# A Minibinder at the Tryptophan Loop of a DUF7079 Protein

A tryptophan on a loop marked the binding site of this target, a DUF7079 domain-containing protein from Verrucomicrobiota. Beside it lay a phenylalanine and a helix bearing more nonpolar side chains, with several arginines around them.

Target sequence: MKPTESQIKERLPIWKALSEFFLDTELQQENLERIARILAASDHSEDELENILICEVCRGCRINALLPAGEWVSFDEDWLVERIGPYYGRQVWFKRLFIWRHRWIYDDKWKKVRPRIAEIRAQKIHLC

Starting binder, 78 residues: QENEIEILSMERDGGYWNVKFRFGNKTFYLSVPEEDADDLDEFLAFFAEFASKSLDFALRLFEEDFSDGDPSLSFEDN

Co-folded model of the target and the binder:
Amino acid sequence: MKPTESQIKERLPIWKALSEFFLDTELQQENLERIARILAASDHSEDELENILICEVCRGCRINALLPAGEWVSFDEDWLVERIGPYYGRQVWFKRLFIWRHRWIYDDKWKKVRPRIAEIRAQKIHLC
Amino acid sequence: QENEIEILSMERDGGYWNVKFRFGNKTFYLSVPEEDADDLDEFLAFFAEFASKSLDFALRLFEEDFSDGDPSLSFEDN
């Protein structure tokens, strides 16, 4: 099912940020911090962001980690929409199997980013 | 224990696909909503990959994934 233009506009910053986990280049600490700030600015909970990572981004981008190395600095936006769009809002009904098969690609990066999202959001609460 | 899935039947009923398949000495009964059926080939490939290494491990993962019964997976010894 194709997402609407409004749904794509809402999702695209999240998809771009999470898709960086699937590039064959090593992400530096400053890149992980930038990703965390983008995700923290979204209206999604950490659990929802993890679900988007697994069920939408990994579903569309996992092939990238399986291909030979190339010049993969970032994903083109139109490419992301074409690859991830079909999975918008869809769940993986064999989710634990899917996670077990693919978590080697993204898990170390997500484990660094997720706590940072929580910290950034907690700092914003204290600024009231 | 065989390393291949043998599809025994595939029938559409009431908005679901009902798939009966064999792996090793067990027969499996999978029921998947039609809207999720596009992923069926991917699921079966992952099943074969994991079950070939350890059927007990694969069954445990599936039991956890299918504990609420929609989709559903059950099996019996042949």
């Amino acid at each position: 099912m194709k997402p609407t233009e409004s749904q794509i506009k809402e999702r695209l910053p999240i998809w771009k940020a999470l898709s960086e986990f699937f590039l064959d280049t090593e992400l530096q600490q400053e890149n992980l911090e930038r990703i965390a700030r983008i995700l923290a600015a979204s209206d999604h909970s950490e659990d929802e962001l993890e679900n988007i990572l697994i069920c939408e981004v990994c579903r569309g981008c996992r092939i990238n980690a399986l291909l030979p190395a190339g010049e993969w600095v970032s994903f083109d936006e139109d490419w992301l929409v074409e690859r991830i769009g079909p999975y918008y809002g869809r769940q993986v009904w064999f989710k634990r199997l899917f996670i077990w098969r693919h978590r080697w690609i993204y898990d170390d990066k997500w484990k660094k980013v997720r706590p940072r999202i929580a910290e950034i959001r907690a700092q914003k609460i204290h600024l009231c | 224990q065989e390393n291949e899935i043998e599809i025994l039947s595939m029938e559409r009923d009431g908005g679901y696909w009902n798939v009966k398949f064999r792996f090793g000495n067990k027969t499996f009964y999978l029921s998947v909503p039609e809207e999720d059926a596009d992923d069926l080939d991917e699921f079966l490939a992952f099943f074969a990959e994991f079950a070939s290494k350890s059927l007990d491990f694969a069954l445990r993962l599936f039991e956890e994934d299918f504990s609420d019964g929609d989709p559903s997976l059950s099996f019996e010894d042949n």

The starting binder faced the target's Trp93, Phe94, Leu97 and Trp100 mainly with two helices. A script chose the mutations, making each mutant from the best design so far, called the parent. All structures were predicted, and every effect came from comparing computed interface scores, with nothing measured.

## Phenylalanine 43 to tyrosine

Changing the binder's phenylalanine 43 to tyrosine was predicted to be harmful. Phe43, in the first helix, had rested against the target's Trp93, Phe94 and Leu97, but the mutant could not be placed reliably. These nonpolar neighbours probably accommodated the added hydroxyl poorly.

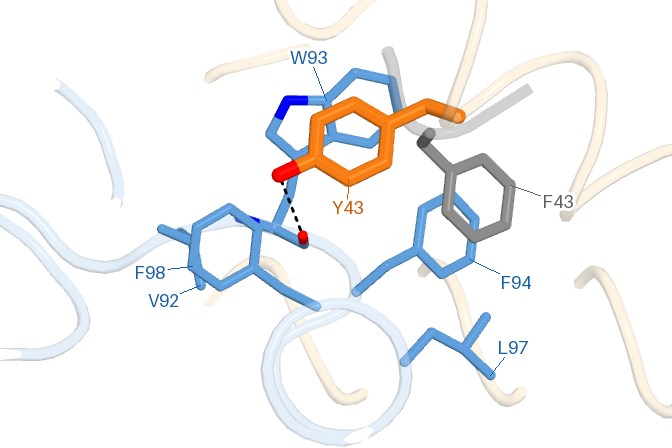
Phenylalanine 43 to tyrosine near the target's Trp93, Phe94 and Leu97, with the old side chain gray, the new one orange and target residues blue. In every panel, a dashed line is a polar contact in that particular model; the discussion ignores those that don't recur across predictions.

## Glutamate 42 to glycine

The mutant with glutamate 42 changed to glycine was inferior by the score. Glu42 had formed salt bridges with the target's Arg59 and Arg62 and touched its Phe94. No dependable binding mode emerged for glycine, which offers no charge and may also have loosened the first helix.

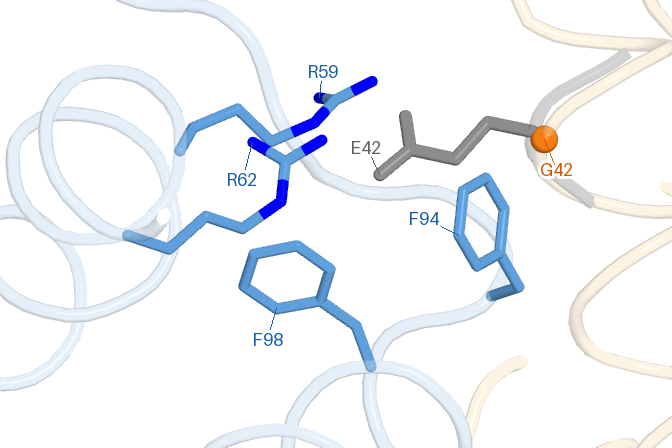
Glutamate 42 to glycine, overlaid on the parent's pose, near the target's Arg59, Arg62 and Phe94.

## Phenylalanine 46 to valine, glutamate 64 to arginine

Together, phenylalanine 46 to valine and glutamate 64 to arginine were predicted to be harmless, scoring about level with the parent, which was retained. In the first helix, Val46 kept the ring's contacts with the target's Phe94, Leu97 and Arg101 but lost Phe98 and His102. In the second, Arg64 replaced a salt bridge to the target's Arg96 with a like-charge approach. The binder's Asp65 paired with Arg96 instead and its Leu61 reached Leu97, perhaps compensating.

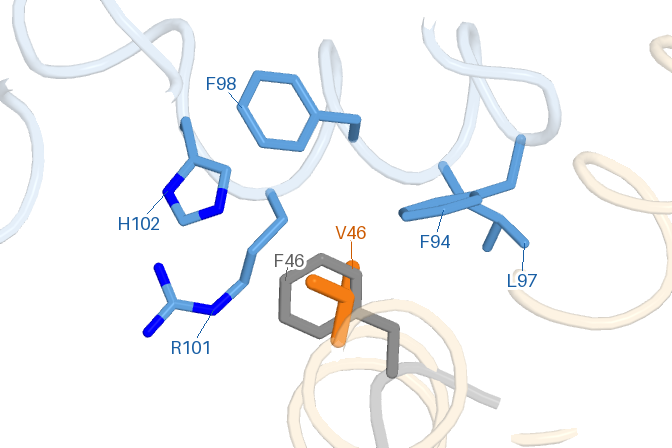
Phenylalanine 46 to valine beside the target's Phe94, Leu97, Phe98, Arg101 and His102.

## Glutamate 42 to aspartate, phenylalanine 46 to isoleucine

The mutant combining glutamate 42 to aspartate with phenylalanine 46 to isoleucine was superior by the score and became the parent. Both residues touched less of the target: Asp42 kept only the Arg62 salt bridge, and Ile46 only Leu97 and Arg101. Elsewhere, the binder's Asp38 paired with the target's Arg90, Leu61 met Leu97, and Phe62 met Trp93. Smaller side chains may have let the helices settle better, although neither mutation was tested alone.

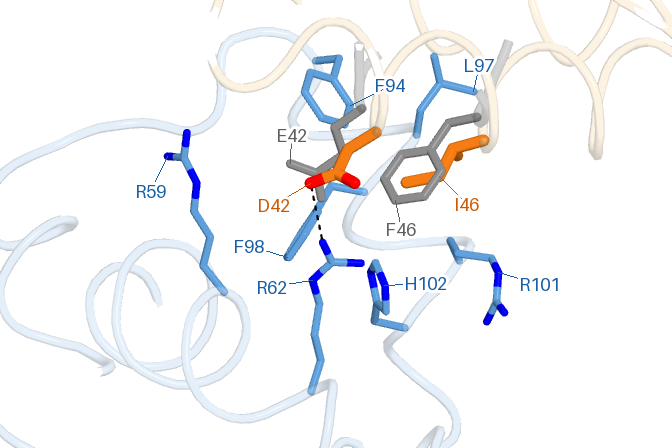
Glutamate 42 to aspartate and phenylalanine 46 to isoleucine near the target's Arg59, Arg62, Leu97 and Arg101.

## Aspartate 39 to serine, phenylalanine 66 to leucine

Aspartate 39 to serine with phenylalanine 66 to leucine was predicted to be very harmful. Asp39, in the first helix, had paired with the target's Arg59 and touched Phe94, while Phe66, in the second, had lain against Trp93. The mutant's position was uncertain, and either the missing charge or the missing ring could have been responsible.

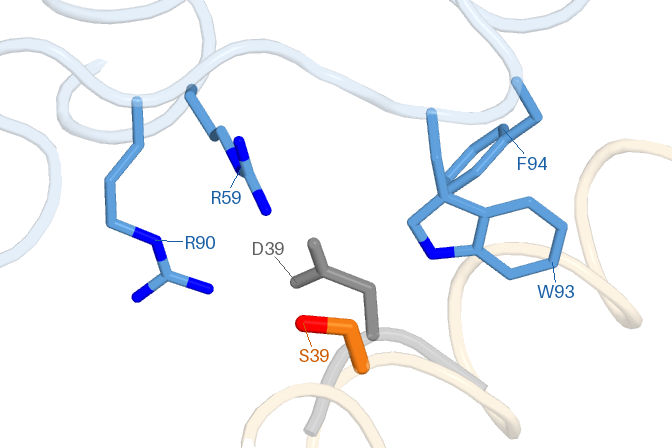
Aspartate 39 to serine, overlaid on the parent's pose, near the target's Arg59, Arg90 and Phe94.

## Glutamate 64 to glutamine, glycine 69 to serine

Glutamate 64 to glutamine and glycine 69 to serine were jointly predicted to be helpful, and both were carried forward. Gln64 stayed against the target's Arg96, with a hydrogen bond replacing the salt bridge. The binder's Asp65 also lost its bridge to Arg96, while its Phe62 gained contact with the target's Phe94. Loop position 69 had no consistent target contact before or after. A neutral partner seemed sufficient at position 64, but the gain could not be assigned to either mutation.

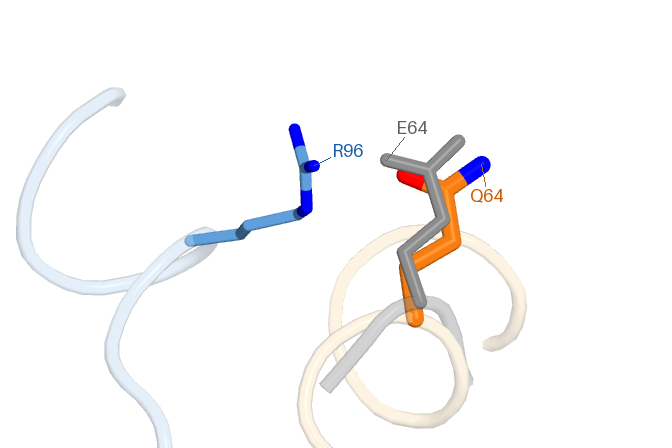
Glutamate 64 to glutamine beside the target's Arg96.

## Aspartate 39 to tryptophan, isoleucine 46 to tryptophan

Changing both aspartate 39 and isoleucine 46 to tryptophan gave a mutant far inferior by the score. In this parent, Asp39 had bridged the target's Arg59 and Arg90, and Ile46 had touched Leu97 and Arg101. No reliable complex was predicted. Two bulky rings on one helix face may have crowded the interface, besides displacing a carboxylate.

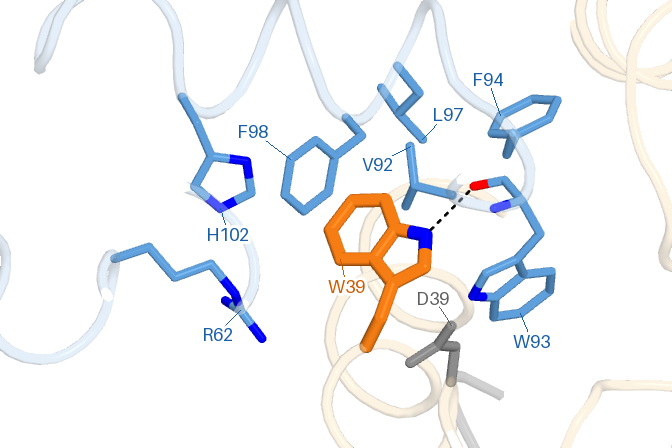
Aspartate 39 to tryptophan near the target's Arg62, Trp93 and Phe94.

## Phenylalanine 43 to aspartate

The prediction for phenylalanine 43 to aspartate was that it would be very harmful. The ring that had met the target's Trp93, Phe94 and Leu97 was gone, and the binder's placement became unclear. A short carboxylate would presumably fill little of that space and be costly to withdraw from water.

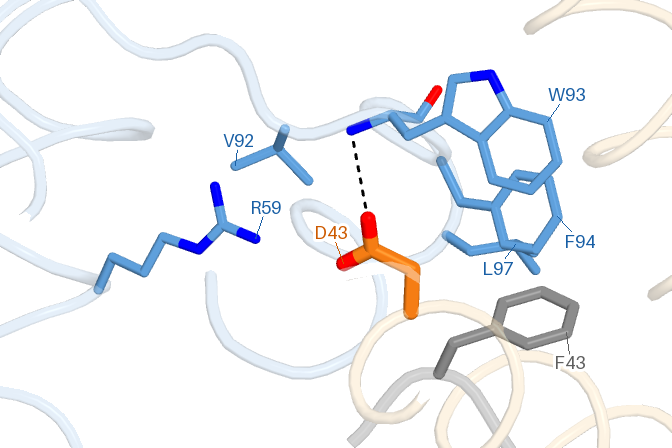
Phenylalanine 43 to aspartate near the target's Trp93, Phe94 and Leu97.

## Phenylalanine 43 to glutamate, phenylalanine 62 to isoleucine

Phenylalanine 43 to glutamate, paired with phenylalanine 62 to isoleucine, was far inferior by the score. Glu43 lost the target's Leu97, touched Val92 and hydrogen-bonded to the backbone of Trp93 and Phe94. Ile62, in the second helix, kept Phe94 and Leu97 but lost Trp93.

The binder's Leu40, Phe47 and Asp65 gained contacts, while Asp36 lost its hydrogen bond, Asp39 its packing and Asp42 its salt bridge. The rearranged interface apparently could not make up for two missing rings.

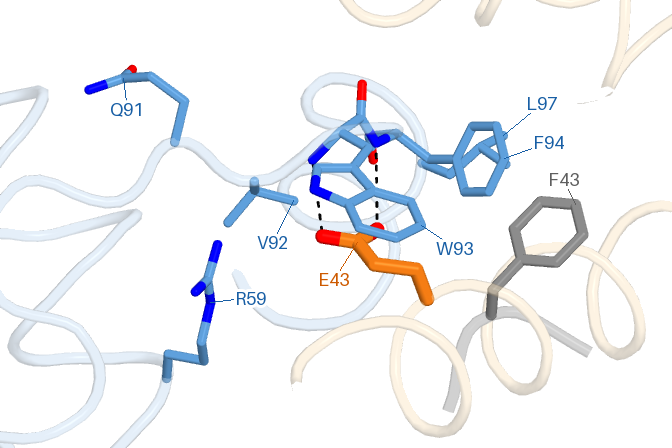
Phenylalanine 43 to glutamate near the target's Val92, Trp93, Phe94 and Leu97.

## Aspartate 36 to tyrosine, leucine 61 to tyrosine

Aspartate 36 to tyrosine plus leucine 61 to tyrosine was predicted to be harmful. Tyr36, in the first helix, preserved both the packing and the backbone hydrogen bond with the target's Trp93. Tyr61 kept the target's Arg96 and Leu97 but lost Trp100. The binder's Leu30 also parted from Trp93, and its Phe62 from Phe94 and Leu97, suggesting that added bulk disturbed neighbouring contacts.

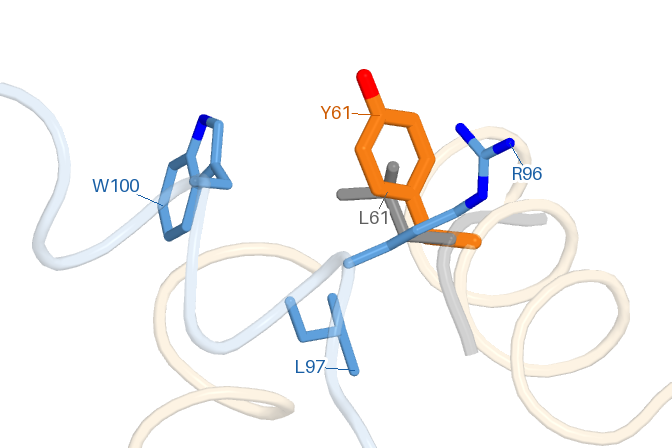
Leucine 61 to tyrosine beside the target's Arg96, Leu97 and Trp100.

## Glutamate 49 to proline, phenylalanine 66 to tryptophan

With glutamate 49 changed to proline and phenylalanine 66 to tryptophan, the mutant was far inferior by the score. Glu49 had paired with the target's Arg101, and Phe66 had touched Trp93. The mutant found no trustworthy orientation. Proline removed the charge and could have distorted the first helix, though the larger ring may also have contributed.

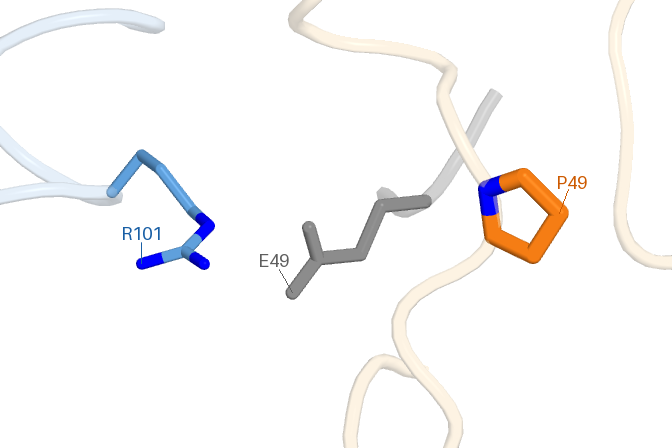
Glutamate 49 to proline, overlaid on the parent's pose, near the target's Arg101.

## Aspartate 36 to serine, glutamate 49 to arginine

Aspartate 36 to serine and glutamate 49 to arginine were together predicted to be very harmful. Ser36 still touched the target's Trp93 but lost the backbone hydrogen bond. Arg49 put a positive charge beside the target's Arg101, where a salt bridge had been. Repulsion was a plausible cause, although the mutations were not separated.

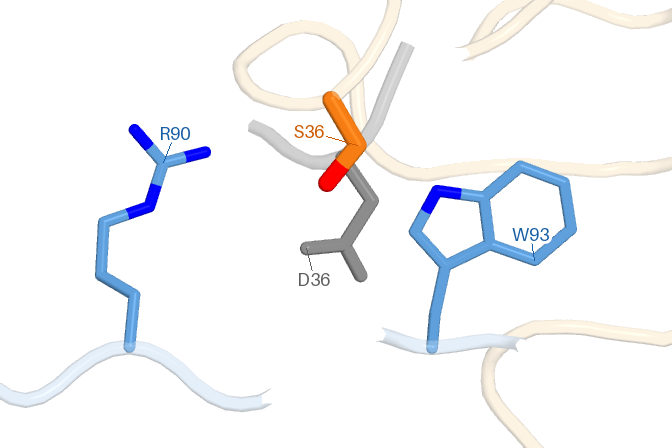
Aspartate 36 to serine near the target's Arg90 and Trp93.

## Proline 71 to valine

Proline 71 to valine was predicted to be helpful, and this mutant became the parent. Both side chains touched the target's Trp93 from a binder loop, and the binder's Asp65 regained its salt bridge with the target's Arg96. Releasing proline's backbone constraint may have let the loop and nearby helix adjust while keeping a nonpolar contact.

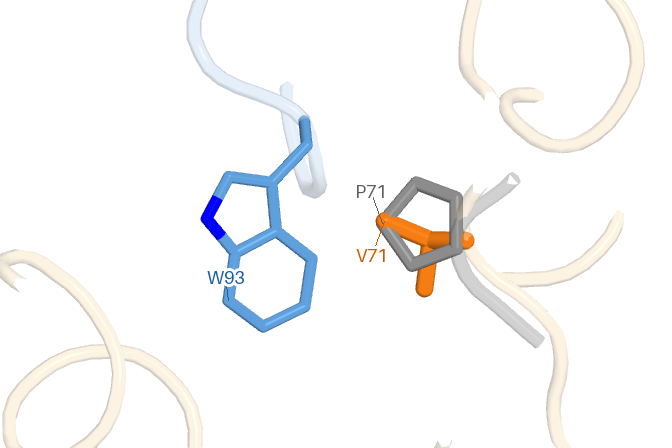
Proline 71 to valine beside the target's Trp93.

## Phenylalanine 50 to lysine, lysine 53 to glutamine

The mutant carrying phenylalanine 50 to lysine and lysine 53 to glutamine was far inferior by the score. In the first helix, Phe50 had covered the target's Leu97, Trp100 and Arg101, whereas Lys53 had made no lasting target contact. The predicted arrangement was unreliable. Lysine at position 50 would probably suit neither the nonpolar surface nor the neighbouring arginine.

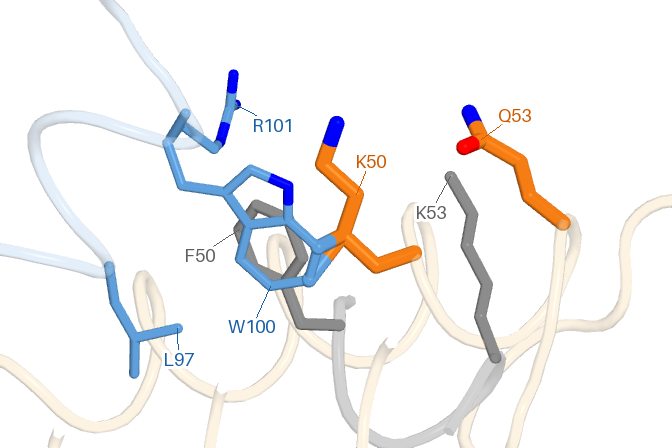
Phenylalanine 50 to lysine and lysine 53 to glutamine, shown with the target's Leu97, Trp100 and Arg101.

## Lysine 53 to glutamine

Alone, lysine 53 to glutamine was predicted to be harmful. Neither side chain consistently touched the target, so contacts did not explain the result. The loss was smaller than in the double mutant, implying that replacing Phe50 had carried its own cost.

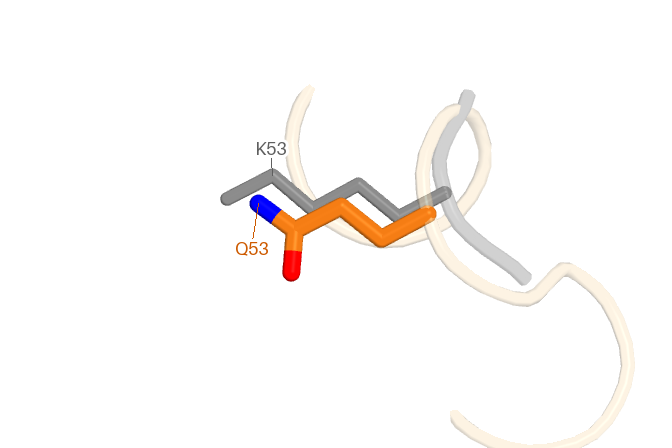
Lysine 53 to glutamine, with no target residue close enough to draw.

## Phenylalanine 43 to serine

Phenylalanine 43 to serine left the binder far inferior by the score. Without the ring against the target's Trp93, Phe94 and Leu97, no convincing complex emerged. Since serine is uncharged, the results at this position pointed to a need for nonpolar bulk, beyond merely avoiding charge.

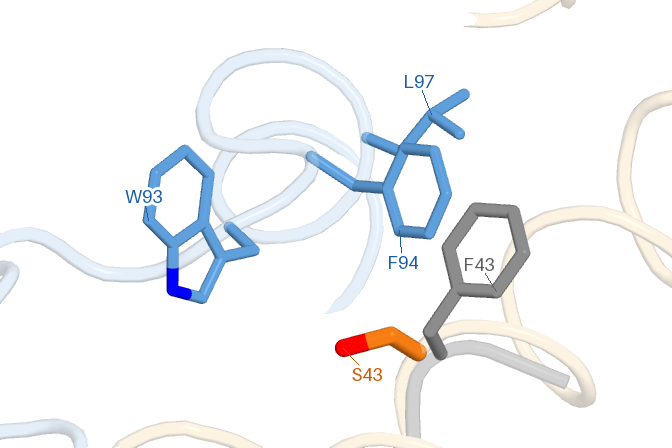
Phenylalanine 43 to serine near the target's Trp93, Phe94 and Leu97.

## Serine 54 to aspartate

Serine 54 to aspartate was predicted to be harmful. This loop between the binder's helices made no regular target contact through either residue, leaving the loss unexplained.

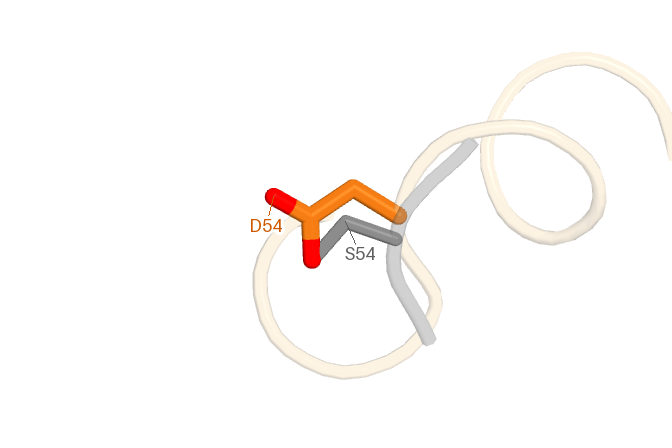
Serine 54 to aspartate, with no target residue close enough to draw.

## The resulting design and its site

The best design was the proline 71 to valine mutant, which also carried Asp42, Ile46, Gln64 and Ser69. It was far superior to the start by the score, with a confidently predicted interface.

Final sequence: QENEIEILSMERDGGYWNVKFRFGNKTFYLSVPEEDADDLDDFLAIFAEFASKSLDFALRLFEQDFSDSDVSLSFEDN

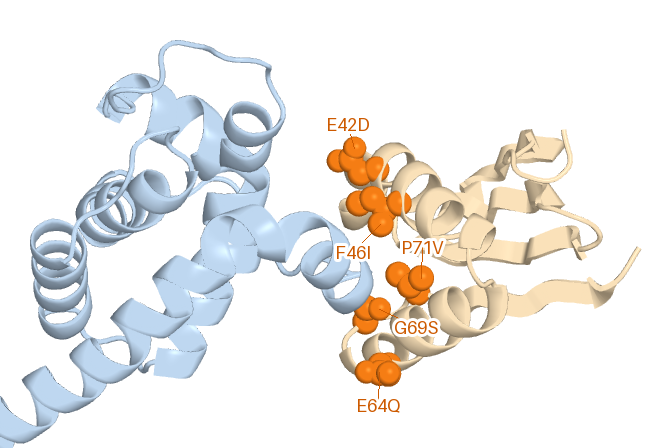
The final complex, with the target pale blue, the binder pale orange and the changed side chains as orange spheres.

The predictions favored nonpolar cover for the target's Trp93, Phe94, Leu97 and Trp100. The binder's Phe43 had the clearest support, since every replacement scored worse. Phe50, Phe57, Leu61 and Phe62 extended that surface, while Leu30, Val32 and Val71 met Trp93. A medium-sized branched side chain sufficed at position 46.

Around this patch, the favored design set carboxylates against the target's arginines: Asp38 with Arg90, Asp39 with Arg59, Asp42 with Arg62, Glu49 with Arg101, and Asp65 with Arg96. Neutral Gln64 also hydrogen-bonded to Arg96.

The predictions argued against polar groups at binder position 43 and glycine at 42. With less certainty, because these mutations came in pairs, they disfavored lysine at 50, losing the acids at 39 and 49, and larger rings at 46 and 61. Even positions 53 and 54, away from the target, were best left as they were.